Target: Stress responsive protein, from Bacteroidota: MVKHVVMWRFKDEANGNTKSENIKKTIEILQSLKGKIETLSSLETGENFNPSEAAFDLVLITTHPDKEGLDAYQTHPDHKEAGAFIGSVVSERVVTDFEF
Starting design, a nanobody, numbered sequentially along its chain: QVQLVESGGGSVQAGGSLRLSCAASGNISNIVAMGWFRQGPGKEREGVASILIRTDFRYYTDSVKGRFTISQDNAKNTIYLQMNSLKPEDTAMYFCAGLFERDEDGGDYYVERYWGRGTQVTVSS

Modelled complex:
């Protein structure tokens, strides 16, 4: 099994919307991927509640059968479309991928 | 080059309806999202509705949910905004915008945004 963990910081305003609105849109878009991509075994999102200078705003946690399954998820057209929107509203992205 | 052309604006009394269109032309094969934005007198521009082209995922700002409907005709590279139950506070210049994918190292896409010139919507009491 492979776990993919992504965290974002969002722009204060993007696309005529506040940070809070863009976080909600991003959560809805990400959750809409459930059950639509064969190699996406699970998907969780979490909005940060504890502010600090080190804090990110949103976490995405996905699981996949193996490394090939993660690649198939990341190159899937539905994921690419979601990623294009997310890229328009975020300022920073960090990732950790690991086997478990 | 990408060109976005809005049409369908005009004047209507409160409670009325309008349908906006935005046709995309030029190098549009990498379009990933389109949407409607508006700017009222003395106000900042705000998002109204957006659509992800491939998945047809649709998003609306809270003030228009249940009244406005975004849709697409992919054969014509056109999106629409059906605006029902219009209110004076919907008075604004409405802009079409398109998000176009750009490859980037590191896995996520960055987008290039294009804007139309806008179409005026005026709702009188």
């Amino acid at each position: 099994m492979v776990k993919h963990v992504v965290m974002w910081r969002f722009k204060d305003e993007a696309n005529g919307n506040t940070k809070s609105e863009n976080i909600k849109k991003t959560i809805e878009i990400l959750q809409s991927l459930k059950g639509k991509i064969e190699t996406l075994s699970s998907l969780e999102t979490g909005e940060n509640f504890n502010p600090s200078e080190a804090a990110f705003d949103l976490v995405l946690i996905t699981t996949h059968p193996d490394k090939e399954g993660l690649d198939a998820y990341q190159t899937h057209p539905d994921h690419k479309e979601a990623g294009a929107f997310i890229g328009s509203v975020v300022s920073e992205r960090v990732v950790t991928d690991f086997e478990f | 080059q990408v060109q976005l052309v809005e049409s369908g604006g005009g004047s209507v009394q409160a409670g009325g309806s309008l349908r906006l269109s935005c046709a995309a032309s030029g190098n549009i094969s990498n379009i990933v999202a389109m949407g409607w934005f508006r700017q009222g007198p003395g106000k900042e521009r705000e998002g109204v509705a957006s659509i992800l082209i491939r998945t047809d995922f649709r998003y609306y700002t809270d003030s228009v949910k249940g009244r406005f409907t975004i849709s697409q005709d992919n054969a014509k590279n056109t999106i629409y905004l059906q605006m029902n139950s219009l209110k004076p506070e919907d008075t604004a210049m409405y802009f079409c915008a398109g998000l176009f994918e750009r490859d980037e190292d590191g896995g996520d896409y960055y987008v290039e945004r294009y804007w139309g010139r806008g179409t005026q919507v005026t709702v009188s009491s």

No measured affinities support anything below: the structures and the binding outcomes are all computed, so read each answer as a prediction.

Is L52I + V111T, one mutation in CDR2 and one in CDR3, something I'd regret ordering, binding-wise?

Prediction: Probably; binding is expected to get worse. In the starting design, the binder's Leu52 rests against the target's helical residues Ile29 and Glu81, while Val111 touches Ala84 and Ser88. With both mutations in place, the model gives no reliable placement for either new side chain. The pair was made together, so neither mutation can be blamed alone. The starting design remains the incumbent.

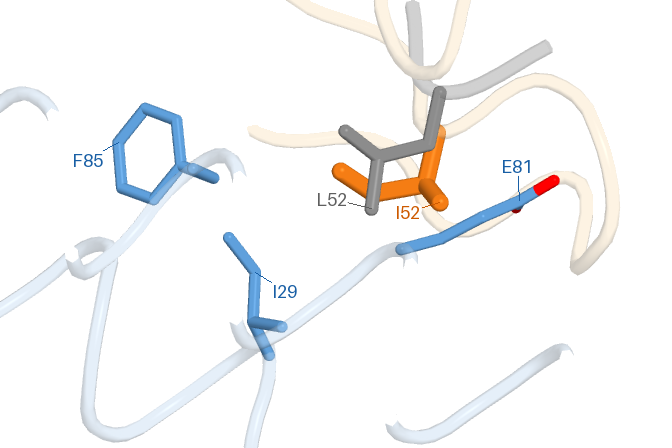
L52I, with the old side chain in gray, the new one in orange and target residues Ile29, Glu81 and Phe85 in blue. The close-ups each come from a single predicted structure, whose polar contacts are dashed; a bond that most other predictions lack is treated as absent in the text.

Is the L52G variant predicted to bind the target more strongly?

Prediction: No, it appears to bind more weakly. Leu52 supplies a greasy CDR2 side chain against the target's Ile29 and Glu81, and glycine has no side chain to put there. That missing bulk is a likely reason, though the variant's pose is too uncertain to show what replaces the contact. The incumbent is unchanged.

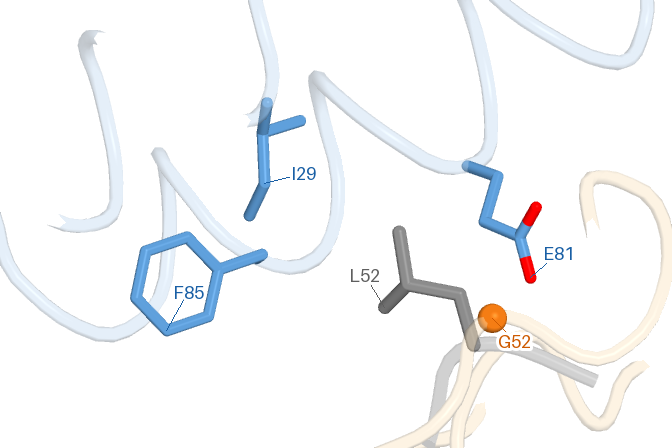
L52G, shown with target residues Ile29, Glu81 and Phe85.

Is R54S, also in CDR2, a gain-of-affinity substitution?

Prediction: No, it is expected to reduce affinity. The incumbent's Arg54 lies against the target's Pro77, forms a salt bridge with Asp78, and makes a hydrogen bond to Glu81 through its own backbone. Serine is short and uncharged, so it cannot keep the salt bridge; losing reach and charge together plausibly hurts. The variant's own contacts can't be read with confidence. Arg54 stays.

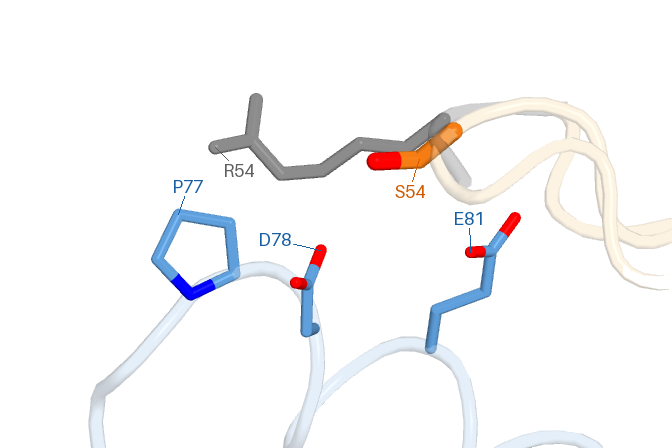
R54S, shown with target residues Pro77, Asp78 and Glu81.

What's the binding verdict on L52I, this time as a single mutation?

Prediction: Unfavorable: weaker binding is expected. Here the CDR2 change stands alone, and it is enough to set the design back. Isoleucine is as greasy as leucine and has the same number of atoms, so lost hydrophobicity is a poor explanation. It branches closer to the backbone, and that difference in shape may matter against Ile29 and Glu81. No dependable pose is available to check this. Leu52 stays.

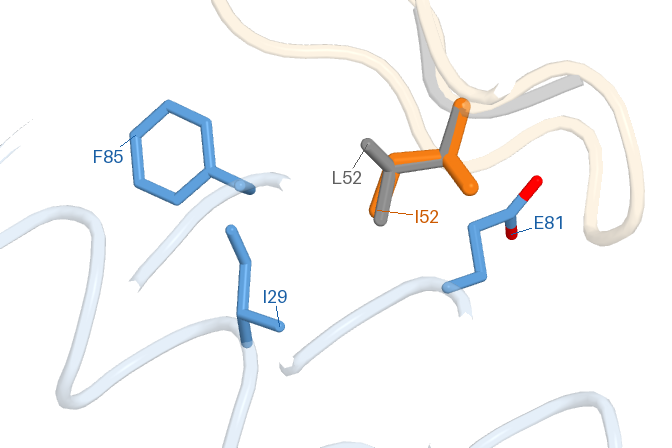
L52I, laid onto the earlier design's pose, with target residues Ile29, Glu81 and Phe85.

Is this binder improved by L52K + Y110H?

Prediction: It appears not; binding is expected to worsen. Lysine would put a positive charge where Leu52 offers a greasy surface to Ile29, which is a plausible problem even with Glu81 nearby. Tyr110, in CDR3, has no steady target contact in the incumbent, so there is little to say about its swap to histidine. Neither new residue is placed reliably, and the two effects can't be separated. Neither mutation is carried forward.

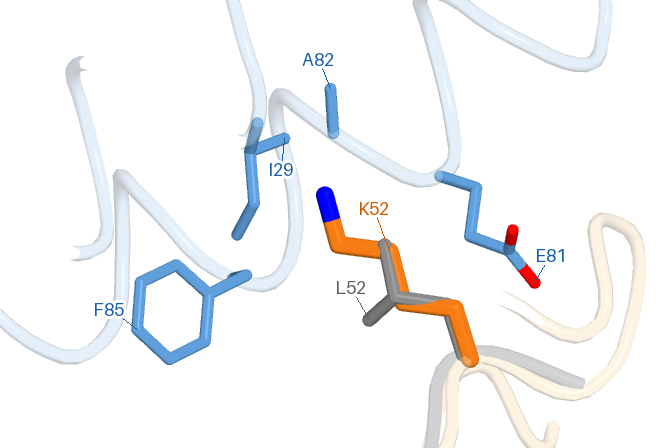
L52K, laid onto the earlier design's pose, with target residues Ile29, Glu81, Ala82 and Phe85.

Is R113L, near the end of CDR3, something I'd regret ordering, binding-wise?

Prediction: No, it is expected to improve binding. Arg113 hydrogen-bonds to the target's loop residue Asn15 and also lies against it. Leu113 gives up the hydrogen bond but keeps the packing. Elsewhere on the binder, Phe37 gains contact with Asn17 and Trp115 with Gly16, while Gly47 loses a backbone-to-backbone hydrogen bond with Gly16. One possible reason is that leucine has no charge to shield from water at the interface. R113L is carried forward, and the design containing it is the new incumbent.

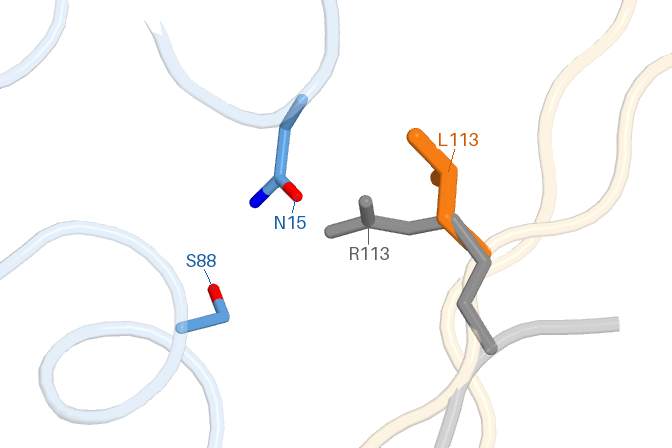
R113L, shown with target residues Asn15 and Ser88.

Is the E101T variant predicted to bind the target more strongly?

Prediction: No, it appears comparable. In CDR3, Glu101 makes a salt bridge with the target's Lys80, whereas Thr101 has no steady target contact. The binder's Phe37 and Trp115 also lose their contacts with Asn17 and Gly16. The contacts alone would suggest a loss, and they don't explain why none is predicted. Salt bridges at a surface can be worth little, since water already satisfies both charges. The incumbent keeps Glu101.

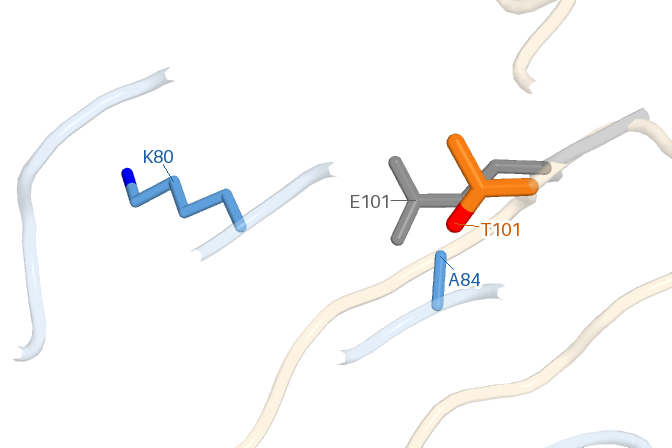
E101T, shown with target residues Lys80 and Ala84.

Is L99F a gain-of-affinity substitution?

Prediction: No, it is expected to reduce affinity by a large margin. Leu99, in CDR3, sits against the target's helical residues Phe85 and Ser88. Phenylalanine is also greasy but is bigger and more rigid, so a lack of room is a reasonable guess. The variant's pose is too uncertain to confirm it. Leu99 stays.

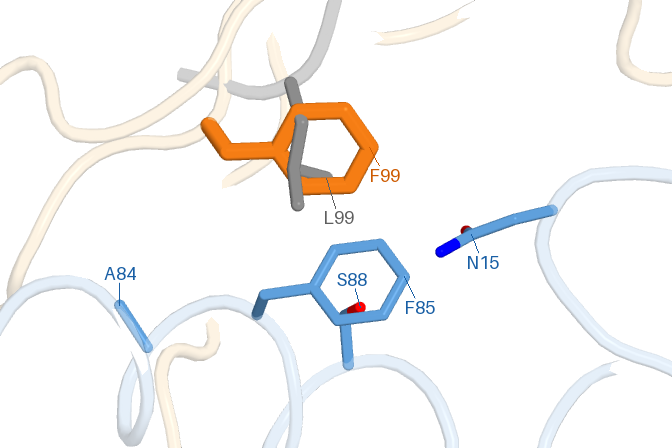
L99F, shown with target residues Asn15, Ala84, Phe85 and Ser88.

What's the binding verdict on V32K, in CDR1?

Prediction: Unfavorable: much weaker binding is expected. Val32 is a compact, greasy residue resting on the target's Ala84. Lysine is longer and positively charged, and Ala84 offers that charge no partner, which likely contributes to the loss. The model doesn't place Lys32 convincingly, so its new surroundings remain unknown. Val32 stays in the incumbent.

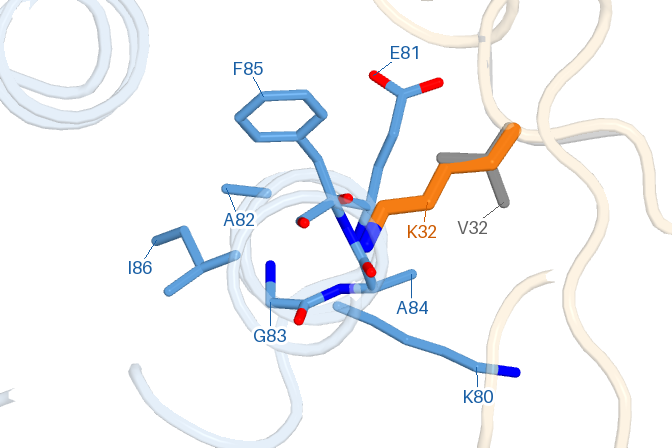
V32K, laid onto the earlier design's pose, with target residues Lys80 through Ile86.

Is this binder improved by L52T?

Prediction: It appears not; binding is expected to worsen greatly. Threonine is smaller than leucine and carries a polar hydroxyl, so it is a weaker match for the greasy contact that Leu52 makes with Ile29 and Glu81. That is an inference from chemistry, because the variant's arrangement is not predicted clearly. Leu52 stays.

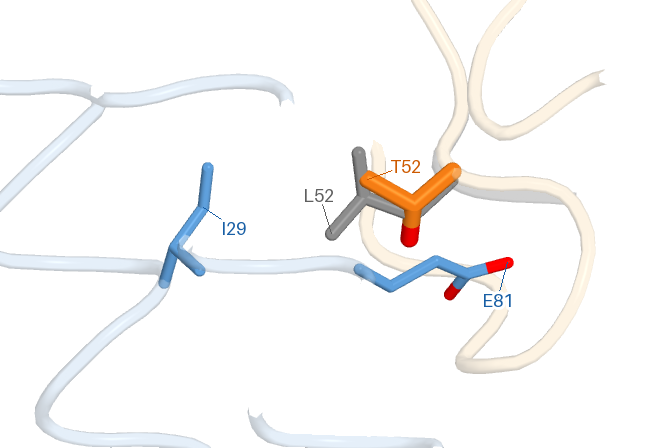
L52T, shown with target residues Ile29 and Glu81.

Is Y59T, at the far end of CDR2, something I'd regret ordering, binding-wise?

Prediction: Probably; binding is expected to get much worse. Tyr59 lays its broad aromatic side chain against the target's helical residues Lys25 and Glu28. Threonine keeps a hydroxyl but loses the ring, and with it much of the surface available for contact, which is the likeliest reason. No firm pose exists for the variant. Tyr59 stays.

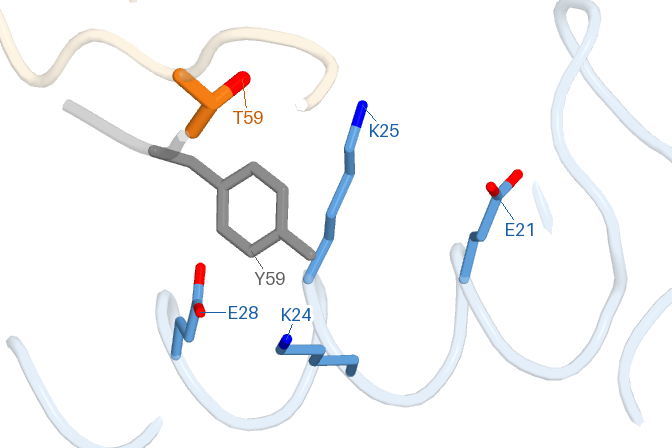
Y59T, shown with target residues Glu21, Lys24, Lys25 and Glu28.

Is the T55S variant predicted to bind the target more strongly?

Prediction: Yes, it appears to bind more strongly. Thr55, in CDR2, has two hydrogen bonds to Glu81, one of them through its backbone, and it touches Asp78. Ser55 keeps both hydrogen bonds and drops the Asp78 contact, while the neighboring Arg54 now packs against Glu81. Serine is threonine without a methyl group, and the smaller size may let this stretch settle better. T55S joins R113L in the new incumbent.

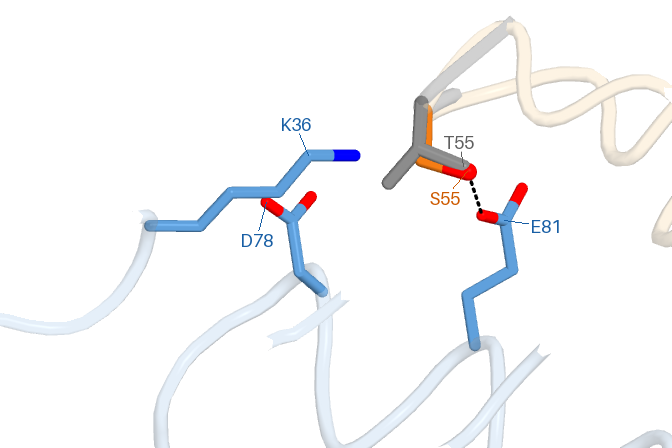
T55S, shown with target residues Lys36, Asp78 and Glu81.

Is V111T, now tried alone on the current incumbent, a gain-of-affinity substitution?

Prediction: Yes, affinity is expected to improve. Val111 rests on the target's Ser88, and Thr111 does the same, so the listed contacts don't account for the gain. The two side chains are nearly the same size, but threonine brings a hydroxyl, which may be more at ease beside a polar serine. V111T is carried forward, giving a new incumbent.

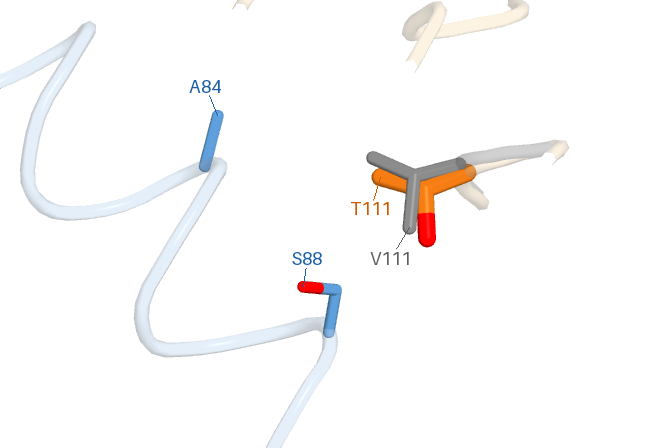
V111T, shown with target residues Ala84 and Ser88.

What's the binding verdict on L99G?

Prediction: Unfavorable: much weaker binding is expected. Leu99 touches Phe85 and Ser88, and Gly99 touches nothing steadily. Tyr59 also loses a contact with Lys24, and the binder's Glu44 comes near the target's Glu13, which has the same charge. A new hydrogen bond from Gly47's backbone to Asn17 doesn't appear to compensate. The missing greasy side chain is the simplest explanation. Leu99 stays.

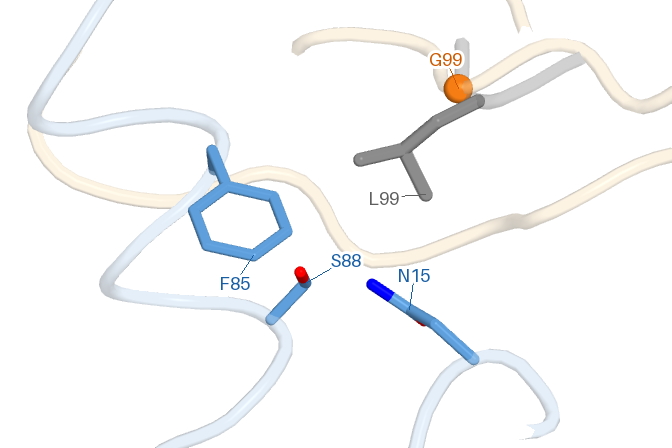
L99G, shown with target residues Asn15, Phe85 and Ser88.

Is this binder improved by S50Q + R54I, both in CDR2?

Prediction: It appears not; no real change is expected. Gln50 keeps Ser50's hydrogen bond to Lys25 and adds packing on Lys25 and Phe85. Ile54 loses the salt bridge with Asp78 and the contact with Pro77, but keeps its backbone hydrogen bond to Glu81 and its packing there. Val32 gains contact with Phe85, and Ser55 with Asp78. Gains may be offsetting losses, but the pair can't be untangled. Neither mutation is carried forward.

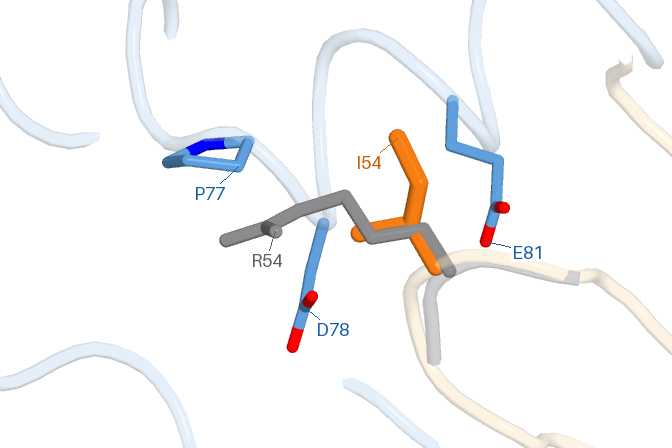
R54I, shown with target residues Pro77, Asp78 and Glu81.

Is V32L + Y109N something I'd regret ordering, binding-wise?

Prediction: No, it is expected to improve binding. Val32 touches only Ala84, while the larger Leu32 reaches Glu81, Ala84 and Phe85. Leu52 gains contact with Phe85, and Leu99 moves from Phe85 and Ser88 to Asn15. Position 109, in CDR3, has no steady target contact before or after. The extra greasy surface at 32 is a plausible source of the gain, but Y109N was never tested apart from it. Both mutations enter the new incumbent.

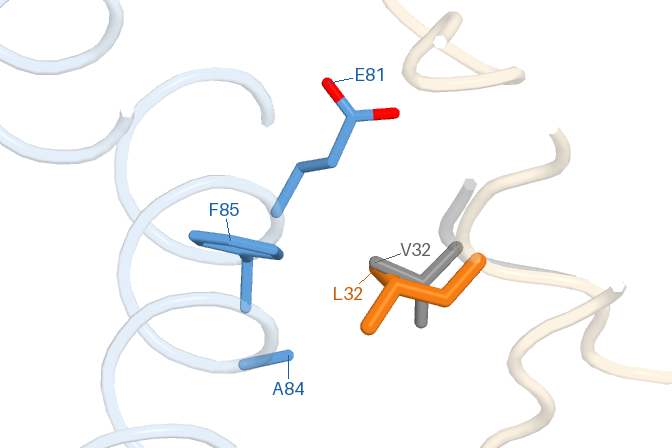
V32L, shown with target residues Glu81, Ala84 and Phe85.

Is the R54H + F57Y variant predicted to bind the target more strongly?

Prediction: No, it appears to bind far more weakly. His54 keeps its packing on Pro77 and Glu81 and its backbone hydrogen bond to Glu81, but loses the salt bridge and packing with Asp78. Tyr57 keeps Phe57's contacts with Glu28, Ile29 and Ser32 and adds a hydrogen bond to Glu28. The contacts don't explain so large a drop, and the pair leaves the cause open. The incumbent stands.

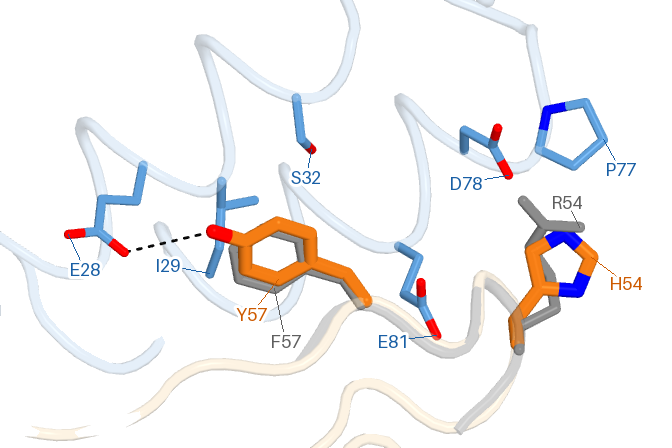
R54H + F57Y, shown with target residues Glu28, Ile29, Ser32, Pro77, Asp78 and Glu81.

The best design overall therefore carries V32L, T55S, Y109N, V111T and R113L, and is predicted to bind far more strongly than the starting one: QVQLVESGGGSVQAGGSLRLSCAASGNISNILAMGWFRQGPGKEREGVASILIRSDFRYYTDSVKGRFTISQDNAKNTIYLQMNSLKPEDTAMYFCAGLFERDEDGGDNYTELYWGRGTQVTVSS

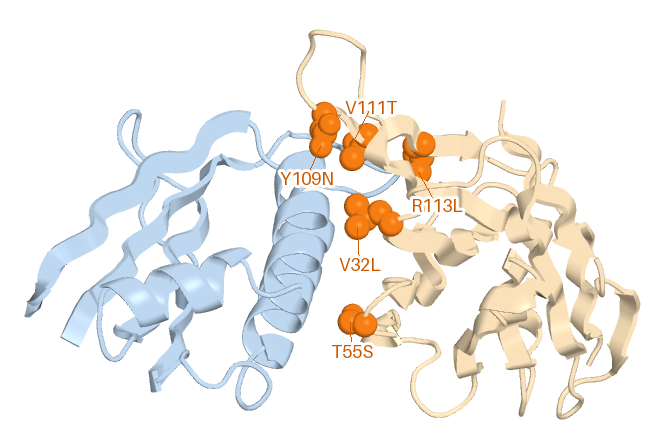
The whole final complex, with the target in pale blue, the binder in pale orange and the side chains that differ from the start as orange spheres.

What does this target want from a binder? The predictions favor greasy side chains of the right shape along its helices. Position 52 wants leucine, facing Ile29, Glu81 and Phe85: isoleucine, glycine and threonine each look worse alone, and lysine looks worse in a pair. Position 99 also favors leucine, with phenylalanine and glycine both predicted to be far worse. At 32, a greasy residue suits Ala84 and its neighbors; leucine looks better than valine, though it came with Y109N, and lysine is best avoided.

Around these, Tyr59 should keep its aromatic bulk over Lys25 and Glu28. A small hydroxyl residue suits 55, beside Glu81, and threonine suits 111, beside Ser88. Leucine is favored over arginine at 113, against Asn15.

Charge calls for more caution. Arg54 pairs with Asp78, and serine there looks worse, yet isoleucine alongside S50Q holds level, so the salt bridge may not be essential. Glu101's salt bridge with Lys80 also looks dispensable. Phe57 packs well on Glu28, Ile29 and Ser32, but its swap to tyrosine was only tried beside R54H, so its preference remains open.